# Mutating a nanobody against a Campylobacterales beta-lactamase

The target is a beta-lactamase from Campylobacterales, possibly just one domain of it: MKKVLTLLLLTASVLLAESHSTTTSALKILKETQSTATYEAFYALAQSGDLDAQALLGEMYLDGIGVSEDYAKAFKWLSNAAKKGDPQAEYLLGHMYENGLYVSADVAKAVEWYTKAAQGGDIMAQYSLALIYKEGKGNVAKDMQKAFKWLKMVERDKDTLIKTAMK

The starting nanobody, numbered sequentially along its chain: EVQLVESGGGLVQPGGSLRLSCAASGRTITTYAVGWFRQAPGQEREFVALIIGYRSLTDYSDSAKGRFTISRDNAKNTVYLQMNSLKPEDTGVYFCAAITTSGPFLVYWGQGTQVTVSS

A model of the two together, with the target as the first chain:
Amino acid sequence: MKKVLTLLLLTASVLLAESHSTTTSALKILKETQSTATYEAFYALAQSGDLDAQALLGEMYLDGIGVSEDYAKAFKWLSNAAKKGDPQAEYLLGHMYENGLYVSADVAKAVEWYTKAAQGGDIMAQYSLALIYKEGKGNVAKDMQKAFKWLKMVERDKDTLIKTAMK
Amino acid sequence: EVQLVESGGGLVQPGGSLRLSCAASGRTITTYAVGWFRQAPGQEREFVALIIGYRSLTDYSDSAKGRFTISRDNAKNTVYLQMNSLKPEDTGVYFCAAITTSGPFLVYWGQGTQVTVSS
């Protein structure tokens, strides 16, 4: 309890002071010492409205990383971030609708969320749309023109991603 | 945000095999594009292999195709590079990178692992 309180106070101070390599180093140290303290740090940021933190919490609950898997909590945090335009949350919310995680499967609604992320350049959303339109899925009909359009965007942005990493 | 640790490098004879590991912490690996890049002394960094997102979209450099296989174990939050039929020109430091899948593409590097292929 004393160590957890100390880590929470340290985490809050470092995150508020933020946002470059020094903050990243402090977060790395906290993650290496306590996973509970790491969760509390991201939760505090998410509660304060930080969209990256909200998307991260949603991801943690979706995949059970650092916390037990909980689709209801994933949906809540991802919905909050996605409604405010966070591209990763838009993609992951689309994934939840496509596969019926916490919500009933609704591929048309998944396509709506994926399209927002994909138009913002998210390669995984672009690829997911391409696959959905290539085969058709649920209440979304096959459409090879749309599938090909999204595949071309996947290839373009994948090339840019690789070139960015090599520069 | 995401931290990466490479392992599995070493000294191997031509024609041999190695399996590199890239263990991630901080974020799930399935929301990133994860790539292997290599750099020999005095050379520019070059692309080797890439695996992207939940659906495991893969890509390889021409030099890696047919010899190397990238894969992912989601439960271990780890990406692997199986390298077969190794050649002296494969020698270098192999870096794992996690790359955001939407622009601007942010890159998070591991520290690298040495691969040496010599007789």
């Amino acid at each position: 309890m004393k160590k957890v309180l100390t880590l929470l106070l340290l985490t809050a101070s470092v995150l508020l002071a933020e946002s470059h390599s020094t903050t990243t180093s402090a977060l790395k140290i906290l993650k290496e010492t306590q996973s509970t303290a790491t969760y509390e740090a991201f939760y505090a940021l998410a509660q304060s409205g930080d969209l990256d933190a909200q998307a991260l919490l949603g991801e943690m609950y979706l995949d059970g990383i650092g916390v037990s898997e909980d689709y209801a909590k994933a949906f809540k945090w991802l919905s909050n971030a996605a409604k405010k335009g966070d591209p990763q949350a838009e993609y992951l919310l689309g994934h939840m609708y496509e596969n019926g995680l916490y919500v009933s499967a609704d591929v048309a609604k998944a396509v709506e969320w994926y399209t927002k992320a994909a138009q913002g350049g998210d390669i995984m959303a672009q690829y997911s749309l391409a696959l959905i339109y290539k085969e058709g899925k649920g209440n979304v009909a096959k459409d090879m023109q749309k599938a090909f359009k999204w595949l071309k965007m996947v290839e373009r942005d994948k090339d840019t991603l690789i070139k960015t990493a090599m520069k | 945000e995401v931290q990466l640790v490479e392992s599995g490098g070493g000294l191997v004879q031509p024609g041999g095999s190695l399996r590199l590991s890239c263990a991630a912490s901080g974020r799930t690996i399935t929301t990133y594009a994860v790539g292997w890049f290599r750099q020999a002394p005095g050379q520019e960094r070059e692309f080797v292999a890439l695996i992207i997102g939940y659906r495991s979209l893969t890509d390889y450099s021409d030099s890696a195709k047919g010899r190397f296989t990238i894969s992912r174990d989601n439960a271990k939050n780890t990406v692997y590079l199986q390298m077969n039929s190794l050649k002296p020109e494969d020698t270098g430091v192999y870096f794992c990178a996690a790359i955001t899948t939407s622009g601007p593409f942010l890159v998070y590097w591991g520290q690298g692992t040495q691969v040496t292929v010599s007789s």

Every structure and outcome here is computed, so each verdict is a prediction rather than a measurement.

1. Round one tries Y54L in the binder's CDR2. In silico, its affinity is on par with the incumbent, the starting design. The tyrosine hydrogen-bonds to target D63 and rests against Y91, L92 and H95. Leucine keeps only Y91 and H95, which suggests that hydrophobic contact with those rings is enough here. Y54 stays.

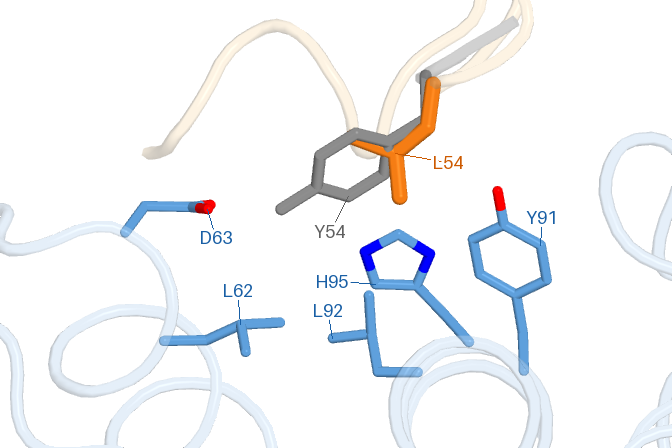
Y54L beside target D63, Y91, L92 and H95, with the old side chain gray, the new one orange and target residues blue. These views use one predicted model apiece and draw its polar contacts as dashes; some don't hold up in repeat predictions, and the text doesn't count them.

2. The CDR1 mutation T31S is predicted to leave affinity intact. Serine keeps the hydroxyl and its hydrogen bond to target E59 but, lacking threonine's methyl, stops packing against E59 and L92. Binder Y54 also loses its bond to target D63. These losses appear affordable, but with no gain T31 remains.

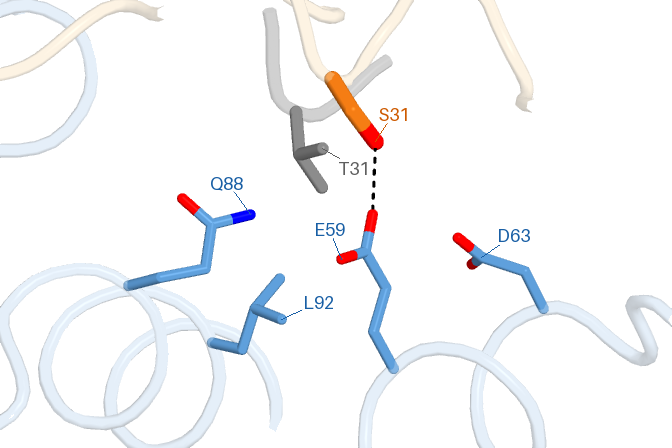
T31S with target E59, D63, Q88 and L92.

3. With S102Y+F105H in CDR3, binding is expected to stay level. Tyrosine adds target P87 to the existing D122 contact, while the more polar histidine keeps T160, L161 and T164 but lets go of I123. A gain may offset a loss, or neither may matter much. The incumbent stands.

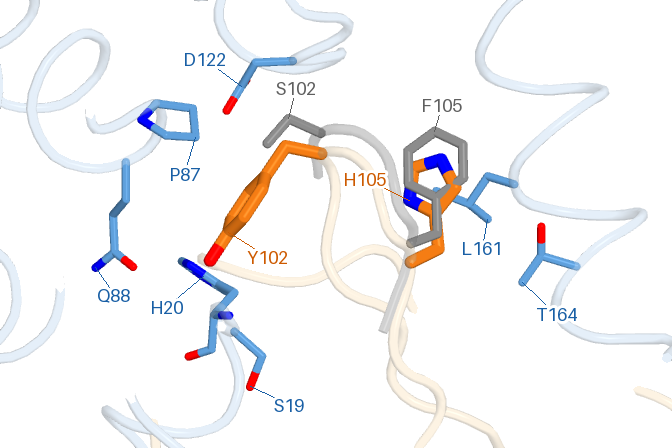
S102Y+F105H near target P87, Q88, D122, L161 and T164.

4. Given L57W in CDR2, predicted binding drops. Leucine lies against target Y127, and tryptophan extends that contact to V154 and K158. Elsewhere, though, binder T28, L50 and I52 lose their packing on target I65, L161 and K158, respectively. The bulky ring may be displacing its neighbors, and it is not kept.

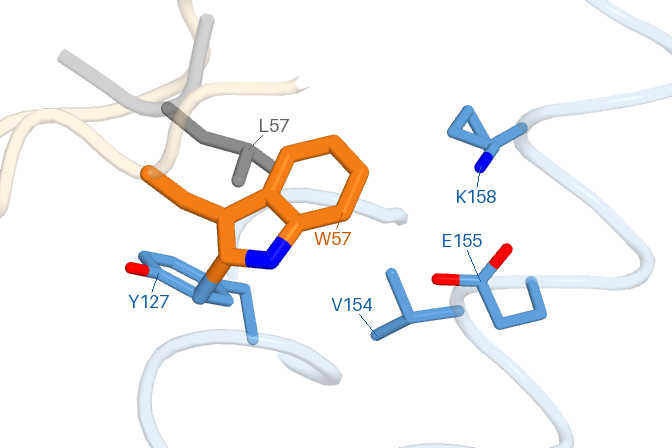
L57W with target Y127, V154, E155 and K158.

5. In silico, the CDR1 variant T28N matches the incumbent's affinity. Threonine hydrogen-bonds to target E59 and D63 and packs against both, as well as I65. Asparagine retains only the D63 interactions, so threonine's wider network seems dispensable. The incumbent is unchanged.

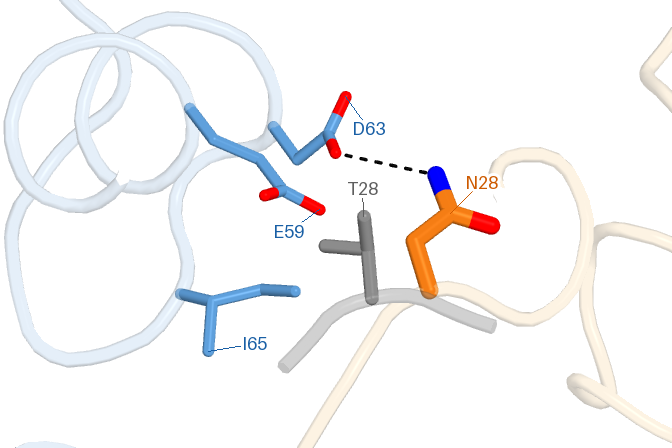
T28N with target E59, D63 and I65.

6. The CDR2 pair I52V+R55N is predicted to preserve affinity. Isoleucine sits against target I123, M124 and K158, whereas the shorter valine only grazes the first two. Asparagine gives up arginine's salt bridge to target E98 but still contacts Y127 and L131 and hydrogen-bonds to S128. The salt bridge therefore looks optional. Neither mutation is adopted.

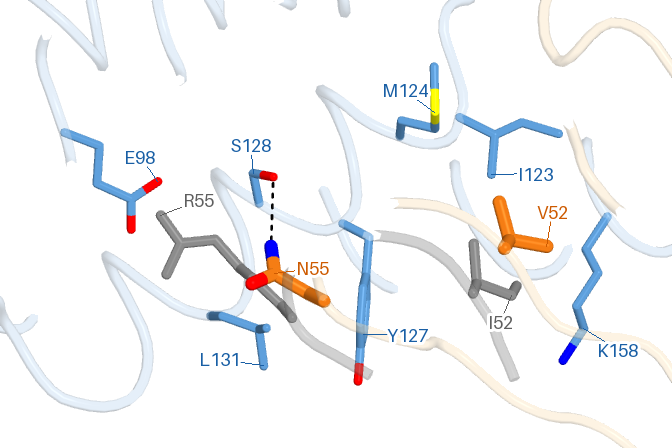
I52V+R55N among target E98, I123, M124, Y127, S128, L131 and K158.

7. With R27Q+T31K in CDR1, binding is expected to decrease. Glutamine loses arginine's contact with target L56, its salt bridge to E59 and its hydrogen bond to Q88. Lysine loses threonine's hold on target E59 and L92 and merely brushes Q88, despite a charge that might seem to suit the glutamate. Binder T28 and R55 lose hydrogen bonds too. Releasing E59 from both positions is a plausible cause, and the pair is dropped.

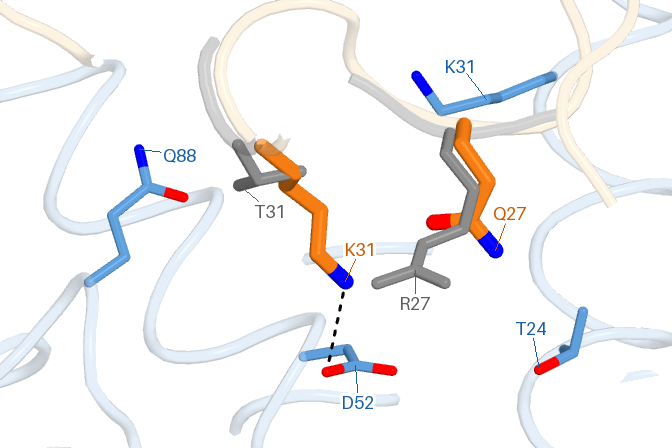
R27Q+T31K near target T24, K31, D52 and Q88, with the old binder overlaid on the new pose.

8. Given I99N in CDR3, modelled binding holds steady. Isoleucine covers the hydrophobic target residues L161 and A165, while polar asparagine hardly reaches L161. The nanobody shifts, and its Y32 gains hydrogen bonds to target D122 and the M124 backbone as its R27 and T28 lose polar contacts with E59 and D63. The new pose may compensate for the lost packing. I99 is retained.

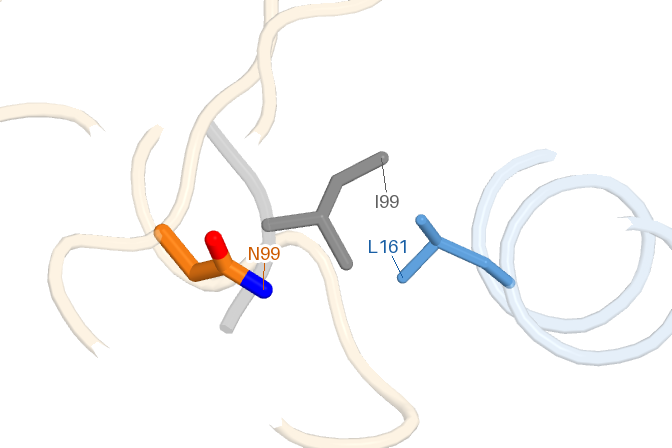
I99N beside target L161, with the old binder overlaid on the new pose.

9. In silico, the CDR2 variant I52M improves on the incumbent's affinity. Methionine keeps isoleucine's contact with target I123 but not those with M124 and K158, and binder D59 comes close to the like-charged target D159. A flexible, unbranched side chain may fit more comfortably, but the contacts do not explain the gain. I52M becomes the incumbent.

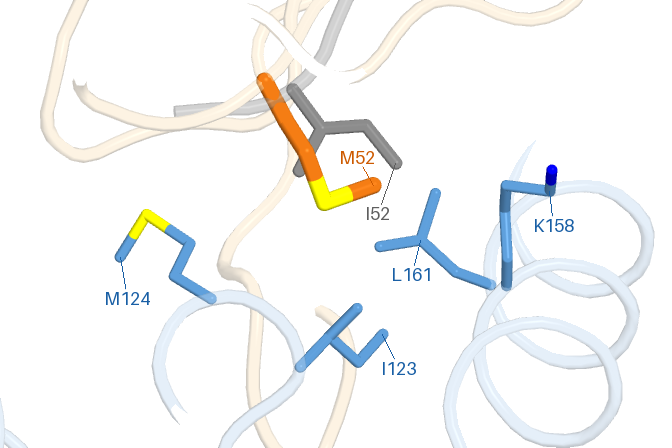
I52M with target I123, M124, K158 and L161.

10. The pair R55D+V107I, spanning CDR2 and CDR3, is predicted to boost affinity. Aspartate keeps the contacts with target Y127 and L131 and the hydrogen bond to S128. It forfeits the E98 salt bridge but also removes a positive charge from beside target K137. The larger isoleucine adds target T164 to valine's A165 contact, and binder Y54 gains a backbone hydrogen bond to target Y91. Either charge relief or extra packing could be responsible. Both mutations carry forward.

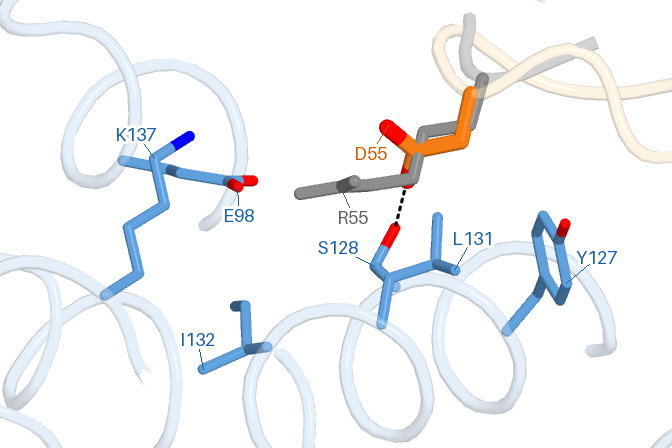
R55D with target E98, Y127, S128, L131, I132 and K137.

11. With T100N+S102Y in CDR3, binding is expected to match the incumbent's. Position 100 scarcely meets target L161 as either residue. Tyrosine at 102 reaches target P87 and Q88 as well as D122, but as in round three, the added contact comes with no net benefit. Both are left out.

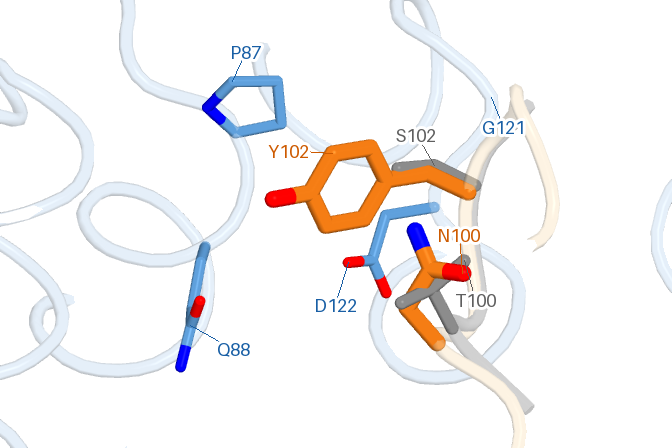
T100N+S102Y near target P87, Q88, G121 and D122.

12. Given L57H in CDR2, predicted binding falls. Histidine touches target Y127 just as leucine does, but binder D55 loses its own packing on Y127, and binder T28 comes away from target E59. Together with round four, this suggests that leucine suits the spot better than a rigid ring. L57 stays.

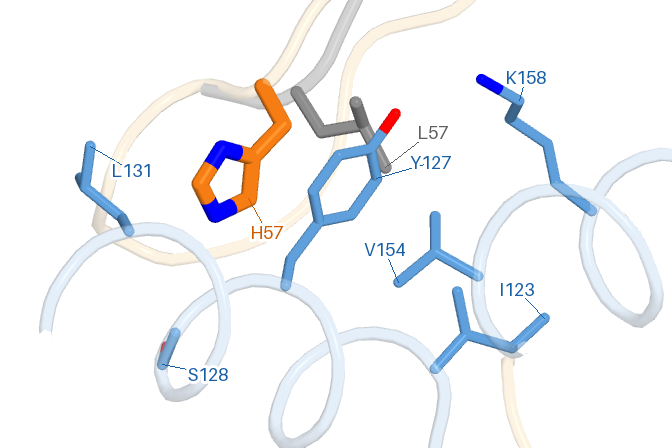
L57H among target I123, Y127, S128, L131, V154 and K158.

13. In silico, the CDR1 variant R27W+T28A surpasses the incumbent's affinity. Arginine, by now packing only on target L56, gives way to a tryptophan that skims M60 and I65. Alanine drops the hydrogen bond to target D63 but stays against E59 and I65. Meanwhile, the backbones of binder T30 and T31 gain hydrogen bonds to target E59, and T31 also bonds to Q88. The loop seems to seat better, though neither mutation can be credited alone. This is the new incumbent.

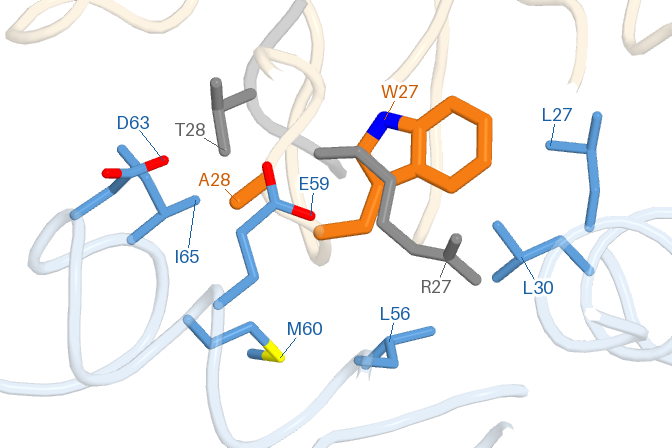
R27W+T28A near target L27, L30, L56, E59, M60, D63 and I65.

14. The pair Y32T+A98Y, in CDR1 and CDR3, is predicted to compromise affinity. Y32 lightly touches target L27, E59, Q88 and M124, while threonine makes no lasting contact, and neither does either residue at 98. The pose shifts, pulling binder A28 off target E59 and A33 off L161, and breaking R45's hydrogen bond to the target A165 backbone. These positions may act indirectly, by supporting the loops. The incumbent holds.

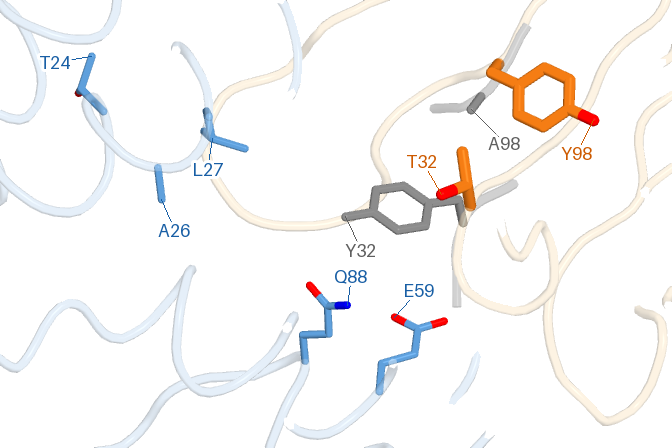
Y32T+A98Y near target T24, A26, L27, E59 and Q88.

15. With A28T+T101V, in CDR1 and CDR3, binding is expected to decrease sharply. Threonine at 28 regains target D63 but loses I65, and binder T30's backbone bond to target E59 disappears. Valine at 101 mimics threonine's shape, keeping the backbone pairing with target I123 and the contact with M124, but has no hydroxyl to offer D122. Leaving that carboxylate without its partner may be costly, though the change at 28 could contribute too. Both are discarded.

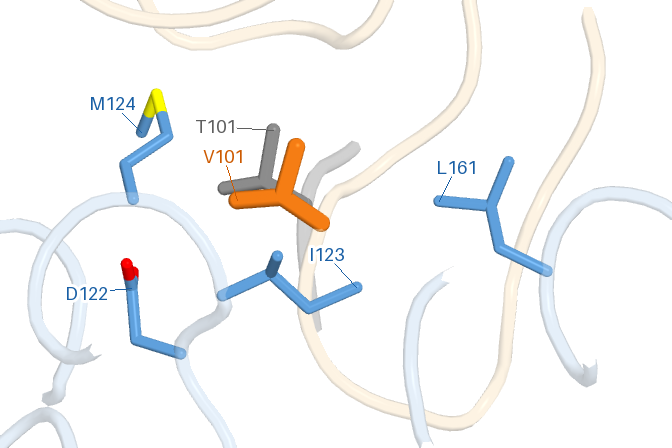
T101V with target D122, I123, M124 and L161.

The best design is the one from round thirteen. It carries R27W+T28A+I52M+R55D+V107I and has a confidently modelled interface, with predicted binding far better than at the start.

Its sequence is: EVQLVESGGGLVQPGGSLRLSCAASGWAITTYAVGWFRQAPGQEREFVALIMGYDSLTDYSDSAKGRFTISRDNAKNTVYLQMNSLKPEDTGVYFCAAITTSGPFLIYWGQGTQVTVSS

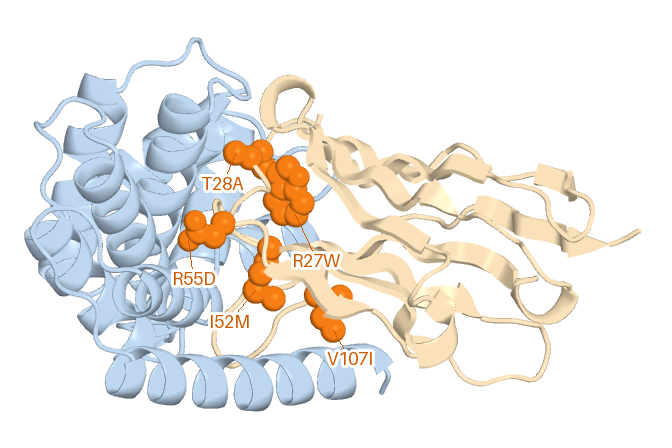
The final complex, with the target pale blue, the binder pale orange and side chains that differ from the start shown as orange spheres.

For this target, the predictions favor hydrogen bonds to its acidic residues, backed by hydrophobic packing. Target E59 is engaged by the backbone of binder T30 and by T31, where a small hydroxyl side chain fits, and W27 with A28 is the preferred pairing just before them. Binder T101 supplies a hydrogen bond to target D122 and backbone pairing with I123, and looks worth preserving.

In CDR2, the predictions favor methionine at 52 against target I123 and M124, tyrosine or leucine at 54 against Y91 and H95, and leucine at 57 against Y127. Position 55 suits a polar side chain that can bond to target S128, with no need for a positive charge. The target's stretch from T160 to M166 is covered by the binder's hydrophobic A33, F37, F47, L50, I99, F105 and I107, although 99 and 105 tolerate polar replacements. Binder D59 adds a salt bridge to target K158.

The predictions argue against tryptophan or histidine at 57, and against the pairs R27Q+T31K, Y32T+A98Y and especially A28T+T101V. They also give little reason to add bulk just to reach more of the target, since tyrosine at 102 brings no net gain and tryptophan at 57 brings a loss.